Reshaping a nanobody against a WYL domain-containing protein

The target, a WYL domain-containing protein from Pirellulaceae (possibly just one domain of it): MNRIKSSQQASSRSHAISRVRQQVSKAMRDPDRWVIRITYRDADGVVTDRRVSPTRWKNDYLFRALCTGRGDHRQFDIRRIESIKLDNAADVLMHEGVIKK

The starting nanobody: QVQLQESGGGLVQPGGSLRLSCAASGSISGSYTMGWYRQAPGKQREPVAISFQKSPPVYAEPVKGRFTISRDNAQNKVYLQMNSLKPEDTAVYYCWLRDVRRGIDSWGQGTQVTVSS

Predicted structure:
């Protein structure tokens, strides 16, 4: 009983992480078309909503991305992503293109 | 490091045309986006036109149908053809390049466009 539930939970978590990896990679392969919109839990437990353009993988879990509203490049852990959606890159750039002071 | 050099700005009457050019030089990766932003006095810098490597270009609503961006990837240049110019188009126009792989933005020094009688 417990082994079956633990195995199903491990399989579901692995499938969820694999799906996030696939969406990050899709945006990375076609940055003209896609950015990702994520809810992300940082090391301090703070959850933020971010739109980022993935640029490269560092390893199986860590990727680097351009934060579109700030213009800086940061590292993200796919295990800390709580939700993910592909957004149109051009719409995000044109909407968030105003340079903040 | 990427350097951007703009040219083609100036004074023009309403209804006139100008063509802006921007040449990129230096350490340019094979994956980059280029475009034009503008900043009018007392306003924030805003996007005007963006030229992607593979996707069609995009334009800000106020310039659609009047401005055309084009790109020469072999020479790392981007152009902005500005037709039917209006006084509202008066601004400093900045060339912009984003190195997609490194996540680094580069900016030109700007070129003044003035549309006045």
């Amino acid at each position: 009983m417990n082994r079956i539930k633990s195995s199903q939970q491990a399989s579901s978590r692995s499938h969820a992480i694999s799906r996030v990896r696939q969406q990050v990679s899709k945006a990375m392969r076609d940055p003209d078309r896609w950015v990702i919109r994520i809810t992300y839990r940082d090391a301090d437990g703070v959850v933020t909503d971010r739109r980022v353009s993935p640029t490269r993988w560092k390893n199986d879990y860590l990727f680097r991305a351009l934060c579109t509203g700030r213009g800086d490049h940061r590292q993200f852990d796919i295990r800390r992503i709580e939700s993910i959606k592909l957004d149109n890159a051009a719409d995000v750039l044109m909407h968030e293109g105003v340079i903040k002071k | 490091q990427v350097q951007l050099q703009e040219s083609g700005g100036g004074l023009v009457q309403p209804g006139g045309s100008l063509r802006l050019s921007c040449a990129a030089s230096g350490s340019i990766s094979g994956s980059y986006t280029m475009g034009w932003y503008r900043q009018a006095p007392g306003k924030q810098r805003e996007p005007v036109a963006i030229s992607f490597q593979k996707s069609p270009p995009v334009y800000a609503e106020p310039v659609k149908g009047r401005f055309t961006i084009s790109r020469d990837n072999a020479q790392n240049k981007v152009y902005l053809q500005m037709n039917s110019l209006k006084p509202e188009d008066t601004a400093v126009y900045y060339c912009w390049l984003r190195d997609v792989r490194r996540g680094i933005d580069s900016w030109g020094q700007g070129t003044q466009v003035t549309v006045s009688s």

The site on the target has three parts. Ala90, Leu93 and Met94 form a nonpolar helical patch. A strand region includes Ser53, Thr55, Arg56, Arg64, Leu66, Gly71 and His73, and loops supply Pro31, Asp32 and the stretch from Gly97 to Lys100. At the start, the nanobody's CDR2 lies against the helix and Asp32, while CDR3 reaches toward the strands.

Every structure and outcome here comes from computation, with nothing measured at the bench. Numbering runs sequentially along each chain and follows no antibody scheme. Swaps are always in the nanobody, and each round is compared with the template, meaning the best design up to that point.

Round 1 swaps Ile50 to Ser in CDR2, where the isoleucine only grazes target Leu93 and Met94. The variant is predicted to bind far more weakly, and the template stays. No reliable pose emerges, so there are no new contacts to read. Such a light touch hardly explains the loss, though Ile50 may also help hold CDR2 in shape.

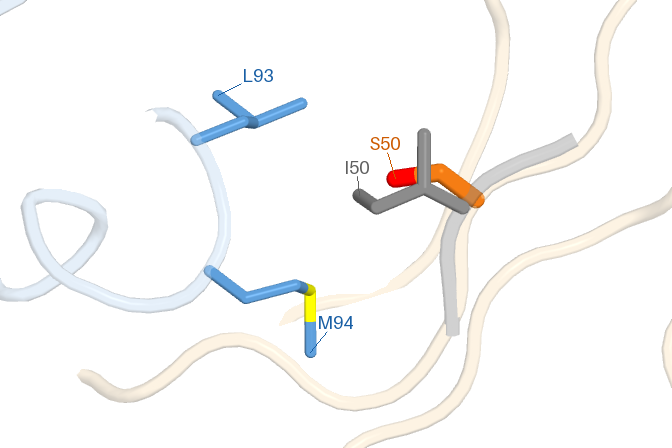
Ile50 to Ser, laid onto the earlier pose near Leu93 and Met94, with the old side chain gray, the new one orange and target residues blue. These views use one predicted model apiece and draw its polar contacts as dashes; a bond that most other predictions lack is treated as absent in the text.

Round 2 combines Gln53 to Ala in CDR2 with Gly103 to Glu in CDR3. Gln53 hydrogen bonds to target Asp32 through its backbone, and Gly103 brushes target Leu66, Gly71 and His73. The pair is predicted to boost binding and enters the template. Ala53 keeps the backbone bond, while Glu103 forms salt bridges with target Arg56 and Arg64 and a hydrogen bond to target Thr55. Placing an acid beside two arginines is the likely gain, although neither swap is tested alone.

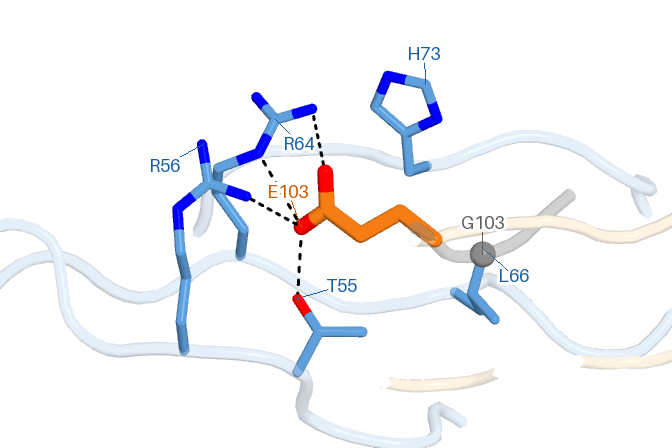
Gly103 to Glu, with target Thr55, Arg56, Arg64, Leu66 and His73.

Round 3 changes Glu103 to Trp, replacing the partner of those two target arginines. This is predicted to diminish binding sharply, so Glu103 stays. The pose shifts, and the tryptophan makes only glancing contact with target Ser53, Leu66 and Gly71. Its large neutral ring apparently offers nothing to replace the charge pairing.

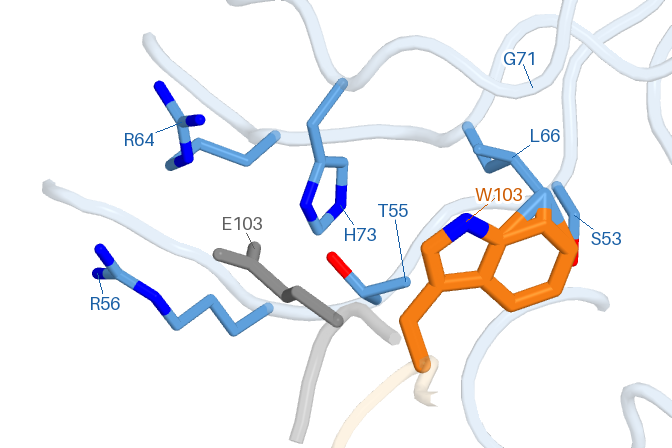
Glu103 to Trp, with target residues including Thr55, Arg56, Arg64 and Leu66.

Round 4 pairs Ile50 to Phe with Arg98 to Asp in CDR3. In the template, Ile50 rests on target Leu93 and Met94, and Arg98 on target Leu66. Much weaker binding is predicted, and both swaps are dropped. Phe50 keeps both helix contacts, but Asp98 scarcely reaches Leu66 and the pose moves. A short acid may be a poor substitute for arginine's long arm, or the bulkier Phe50 may displace the nanobody.

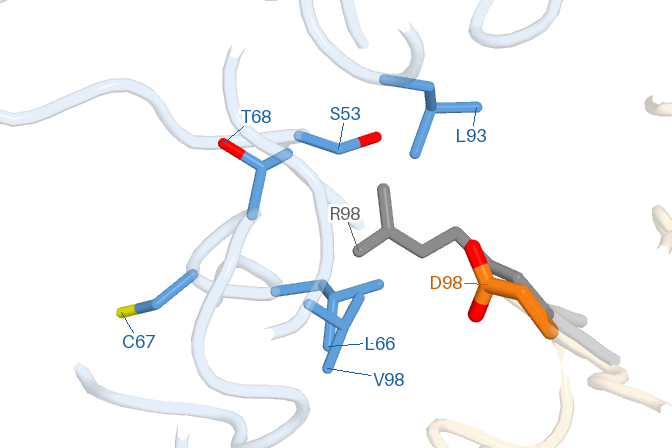
Arg98 to Asp, with target residues including Ser53, Leu66 and Leu93.

Round 5 tries Ser31 to Leu in CDR1 and Arg98 to Gln. Ser31 has no lasting contact with the target, while Arg98 lies against target Leu66. This variant is predicted to bind more weakly and is set aside. Leu31 finds no partner either, and Gln98 still meets Leu66, but the nanobody's Ile50 loses its hold on the helix. The contacts do not reveal which swap is responsible.

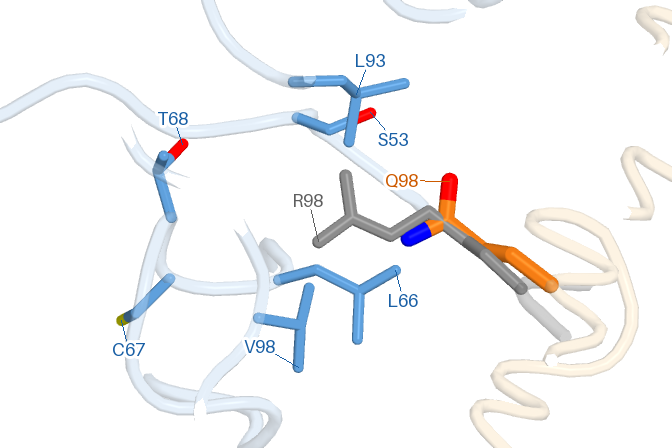
Arg98 to Gln, with target residues including Ser53, Leu66 and Leu93.

Round 6 swaps Ser55 to Ala in CDR2, where the serine just skims target Asp32. Predicted binding is essentially unchanged, and the template keeps Ser55. Alanine makes the same faint contact, suggesting that the hydroxyl adds little.

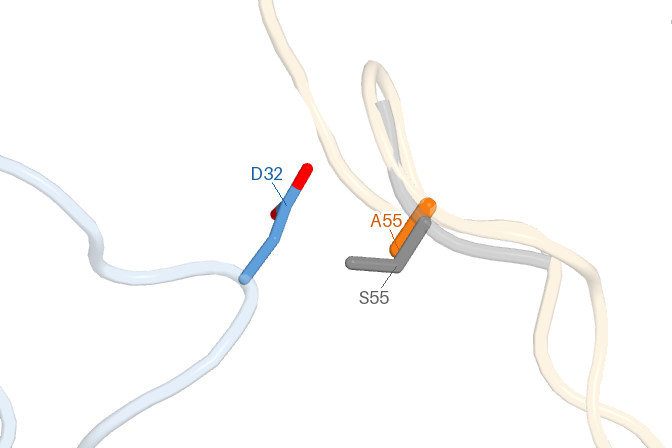
Ser55 to Ala, beside target Asp32.

Round 7 takes Ser55 to Ala together with Glu103 to Leu. Ser55 lightly touches target Asp32, and Glu103 bonds to target Thr55, Arg56 and Arg64. The combination is predicted to diminish binding, and neither swap is kept. In a shifted pose, Leu103 settles against target Thr55, Leu66 and His73. Since Ala55 alone made little difference, the likely cause is that this nonpolar contact cannot repay the lost salt bridges.

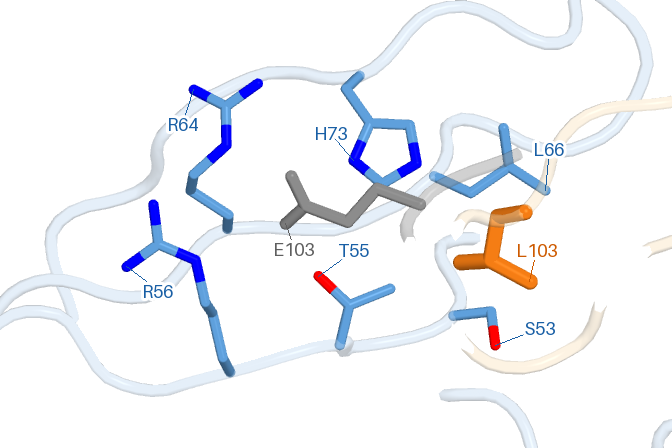
Glu103 to Leu, with target residues including Thr55, Arg56, Arg64, Leu66 and His73.

Round 8 changes Asp105 to Leu in CDR3, where the aspartate sits against target Gly71. The result is predicted to bind more tightly and becomes the template. Leu105 covers target Leu66 as well as Gly71, and the nanobody's Arg98 leaves Leu66 to hydrogen bond with target Ser53. Leucine probably suits this uncharged spot better than an acid, which is costly to bury without a partner.

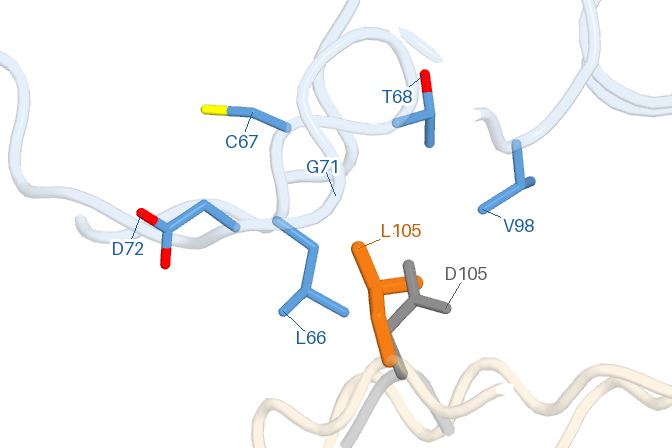
Asp105 to Leu, with target residues including Leu66, Gly71 and Val98.

Round 9 combines Thr33 to Trp in CDR1 with Ser55 to Ala. Thr33 hardly reaches target Asp32, whereas Ser55 now rests against it and bonds to it through the backbone. Together the swaps are predicted to boost binding, and both are carried forward. Trp33 spans target Pro31 and Leu93 and hydrogen bonds to Asp32, a good use of a broad ring with one polar NH. The nanobody's Arg98 also gains bonds to target Thr55 and the Ser53 backbone. Ala55 preserves the serine's contacts and was neutral earlier, so tryptophan is the more likely contributor.

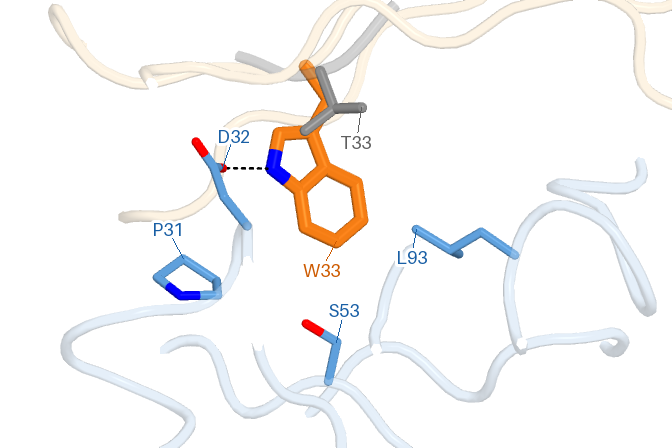
Thr33 to Trp, with target Pro31, Asp32, Ser53 and Leu93.

Round 10 swaps Phe52 to Ile in CDR2, where the ring lies across target Asp32, Ala90 and Leu93. A large drop in binding is predicted, so Phe52 remains. Ile52 keeps Asp32 and Ala90 but misses Leu93, and the nanobody's Ala53 and Ala55 lose their backbone bonds to Asp32. Isoleucine branches right next to the backbone, which may disturb the loop that makes those bonds.

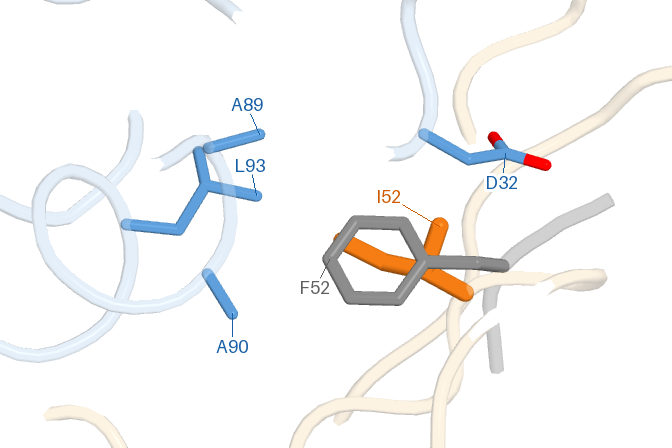
Phe52 to Ile, with target Asp32, Ala89, Ala90 and Leu93.

Round 11 makes two CDR3 swaps, Arg98 to Phe and Glu103 to Leu. Arg98 bonds to target Ser53 and Thr55 and leans on Leu66, while Glu103 pairs with target Arg56 and Arg64. The variant is predicted to bind much more weakly, leaving the template as it is. Phe98 touches target Thr55 and Leu66, and Leu103 lies against the arginines and gains a backbone bond to target His73. Neither side chain can form the old polar bonds, which plausibly explains the loss, though their shares cannot be separated.

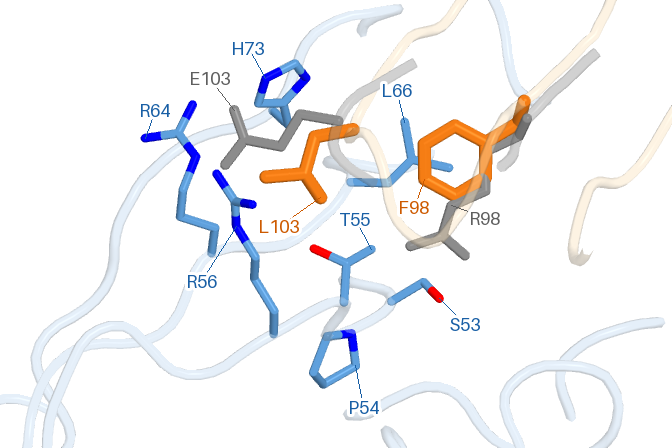
Arg98 to Phe and Glu103 to Leu, with target residues including Ser53, Thr55, Arg56, Arg64 and Leu66.

Round 12 returns two positions to their starting residues, Ala53 to Gln and Glu103 to Gly. Ala53 has a backbone bond to target Asp32, and Glu103 holds the two target arginines. Reverting them is predicted to diminish binding greatly, and the template is retained. Gln53 makes the same backbone bond, but Gly103 only brushes target Thr55, Leu66 and His73. The missing salt bridges are again the simplest explanation.

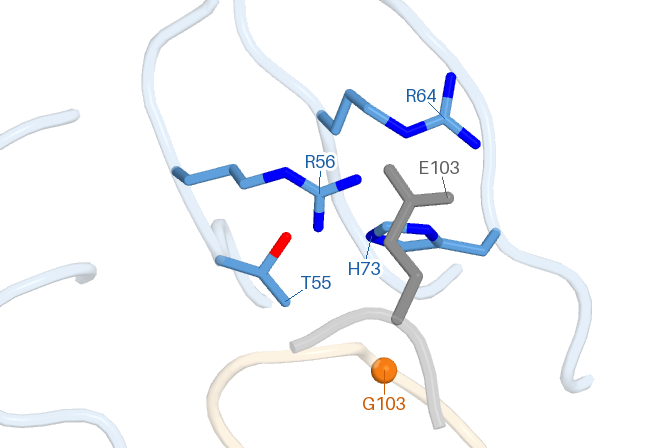
Glu103 to Gly, with target Thr55, Arg56, Arg64 and His73.

Round 13 changes Phe52 to Ser, removing the ring that covers target Asp32, Ala90 and Leu93. Predicted binding is far weaker, and the swap is discarded. Ser52 hydrogen bonds to the Asp32 backbone but no longer reaches the helix. The pose shifts, and the nanobody's Trp33 loses target Pro31 and its bond to Asp32. A small polar residue seems unable to support the surrounding contacts.

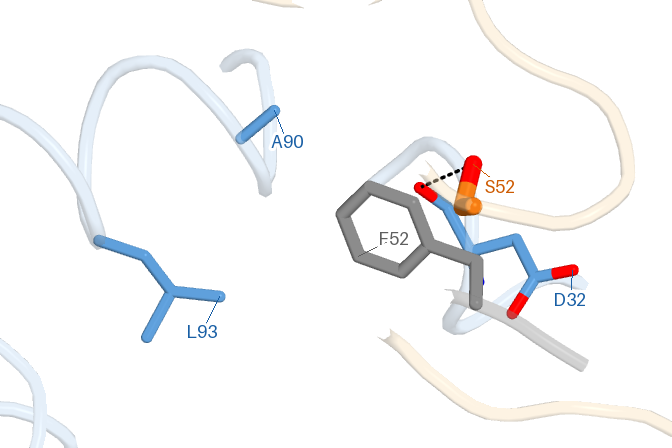
Phe52 to Ser, with target Asp32, Ala90 and Leu93.

Round 14 pairs Trp33 to Thr with Glu103 to Leu. Trp33 contacts target Pro31, Leu93 and Asp32, and Glu103 bridges target Arg56 and Arg64. The pair is predicted to bind far more weakly and goes no further. Thr33 still bonds to Asp32 but covers neither nonpolar residue, and Leu103 lies on target Thr55, Ala65, Leu66 and His73. Losing both the ring's coverage and the charge pairing probably accounts for it.

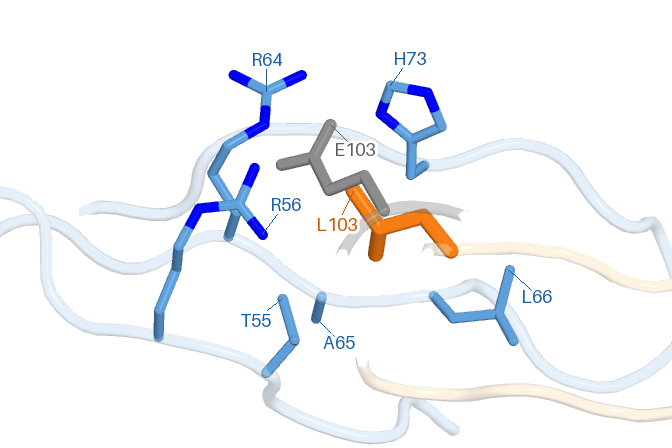
Glu103 to Leu, with target Thr55, Arg56, Arg64, Ala65, Leu66 and His73.

Round 15 tries Phe52 to Arg with Asp99 to Ser in CDR3. Phe52 sits on target Asp32, Ala90 and Leu93, while Asp99 grazes target Thr55. These swaps are predicted to diminish binding steeply, and the template stands. Arg52 bonds to the Asp32 backbone without forming a salt bridge and leaves the helix, and Ser99 has no stable contact. A charge may fit poorly at 52, but the nanobody's Arg98 also loses hydrogen bonds, so its neighbor Ser99 could share the blame.

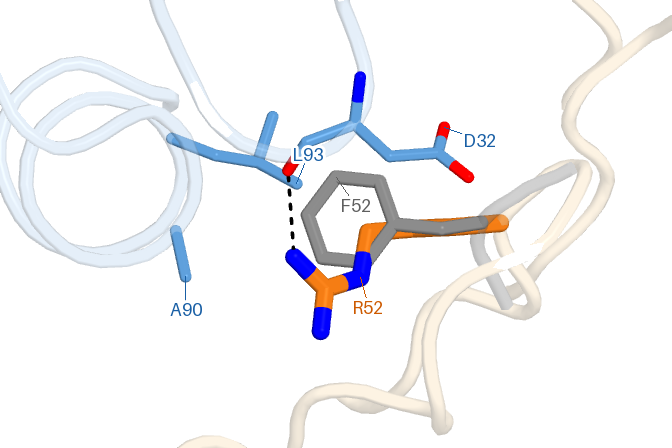
Phe52 to Arg, with target Asp32, Ala90 and Leu93.

Round 16 swaps Phe52 to Leu, again at the contact with target Asp32, Ala90 and Leu93. Binding is predicted to stay about the same, and the template keeps Phe52. Leu52 touches only Asp32, so neither an aromatic ring nor direct helix contact appears essential here. Unlike isoleucine, leucine leaves the CDR2 backbone bonds intact, perhaps because it shares phenylalanine's branching farther from the backbone.

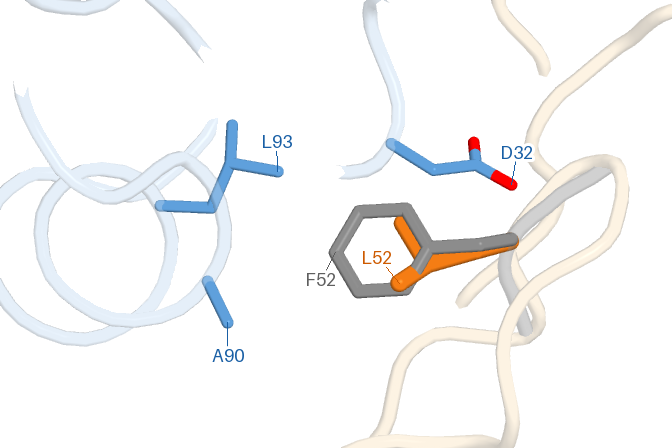
Phe52 to Leu, with target Asp32, Ala90 and Leu93.

The best design is the template from round 9, carrying Thr33 to Trp, Gln53 to Ala, Ser55 to Ala, Gly103 to Glu and Asp105 to Leu. It has a confidently modelled interface and is predicted to bind much more tightly than the starting nanobody.

Its sequence: QVQLQESGGGLVQPGGSLRLSCAASGSISGSYWMGWYRQAPGKQREPVAISFAKAPPVYAEPVKGRFTISRDNAQNKVYLQMNSLKPEDTAVYYCWLRDVRREILSWGQGTQVTVSS

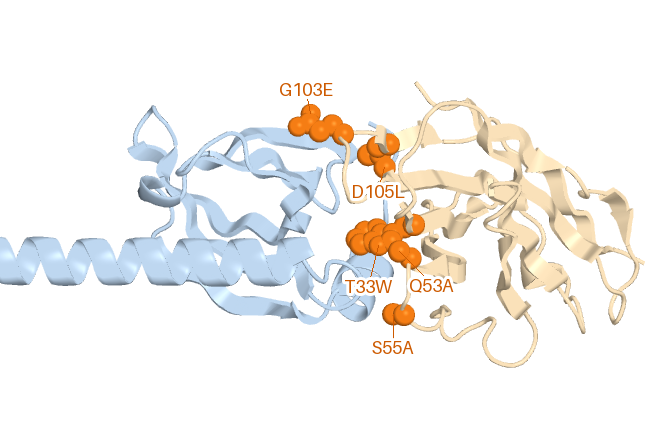
The whole final complex, with the target pale blue, the nanobody pale orange and side chains that differ from the start as orange spheres.

On the strands, the predictions favor an acid at nanobody position 103, facing target Arg56 and Arg64, and a nonpolar leucine at 105, near target Gly71 and Val98. They also support keeping Arg98 for its hydrogen bonds to target Ser53 and Thr55, although it was never swapped alone. Beside these, the nanobody's Trp96 and Trp107 cover target Val98.

Around the helix and target Asp32, the predictions favor Trp33 reaching target Pro31 and Leu93, Ile50 against target Leu93 and Met94, and Phe or Leu at 52. Nanobody positions 53 to 55 bond to Asp32 through their backbone, so alanine suffices at 53 and 55. The choices to avoid, by the same predictions, are an uncharged residue at 103, serine at 50, and isoleucine, serine or probably arginine at 52.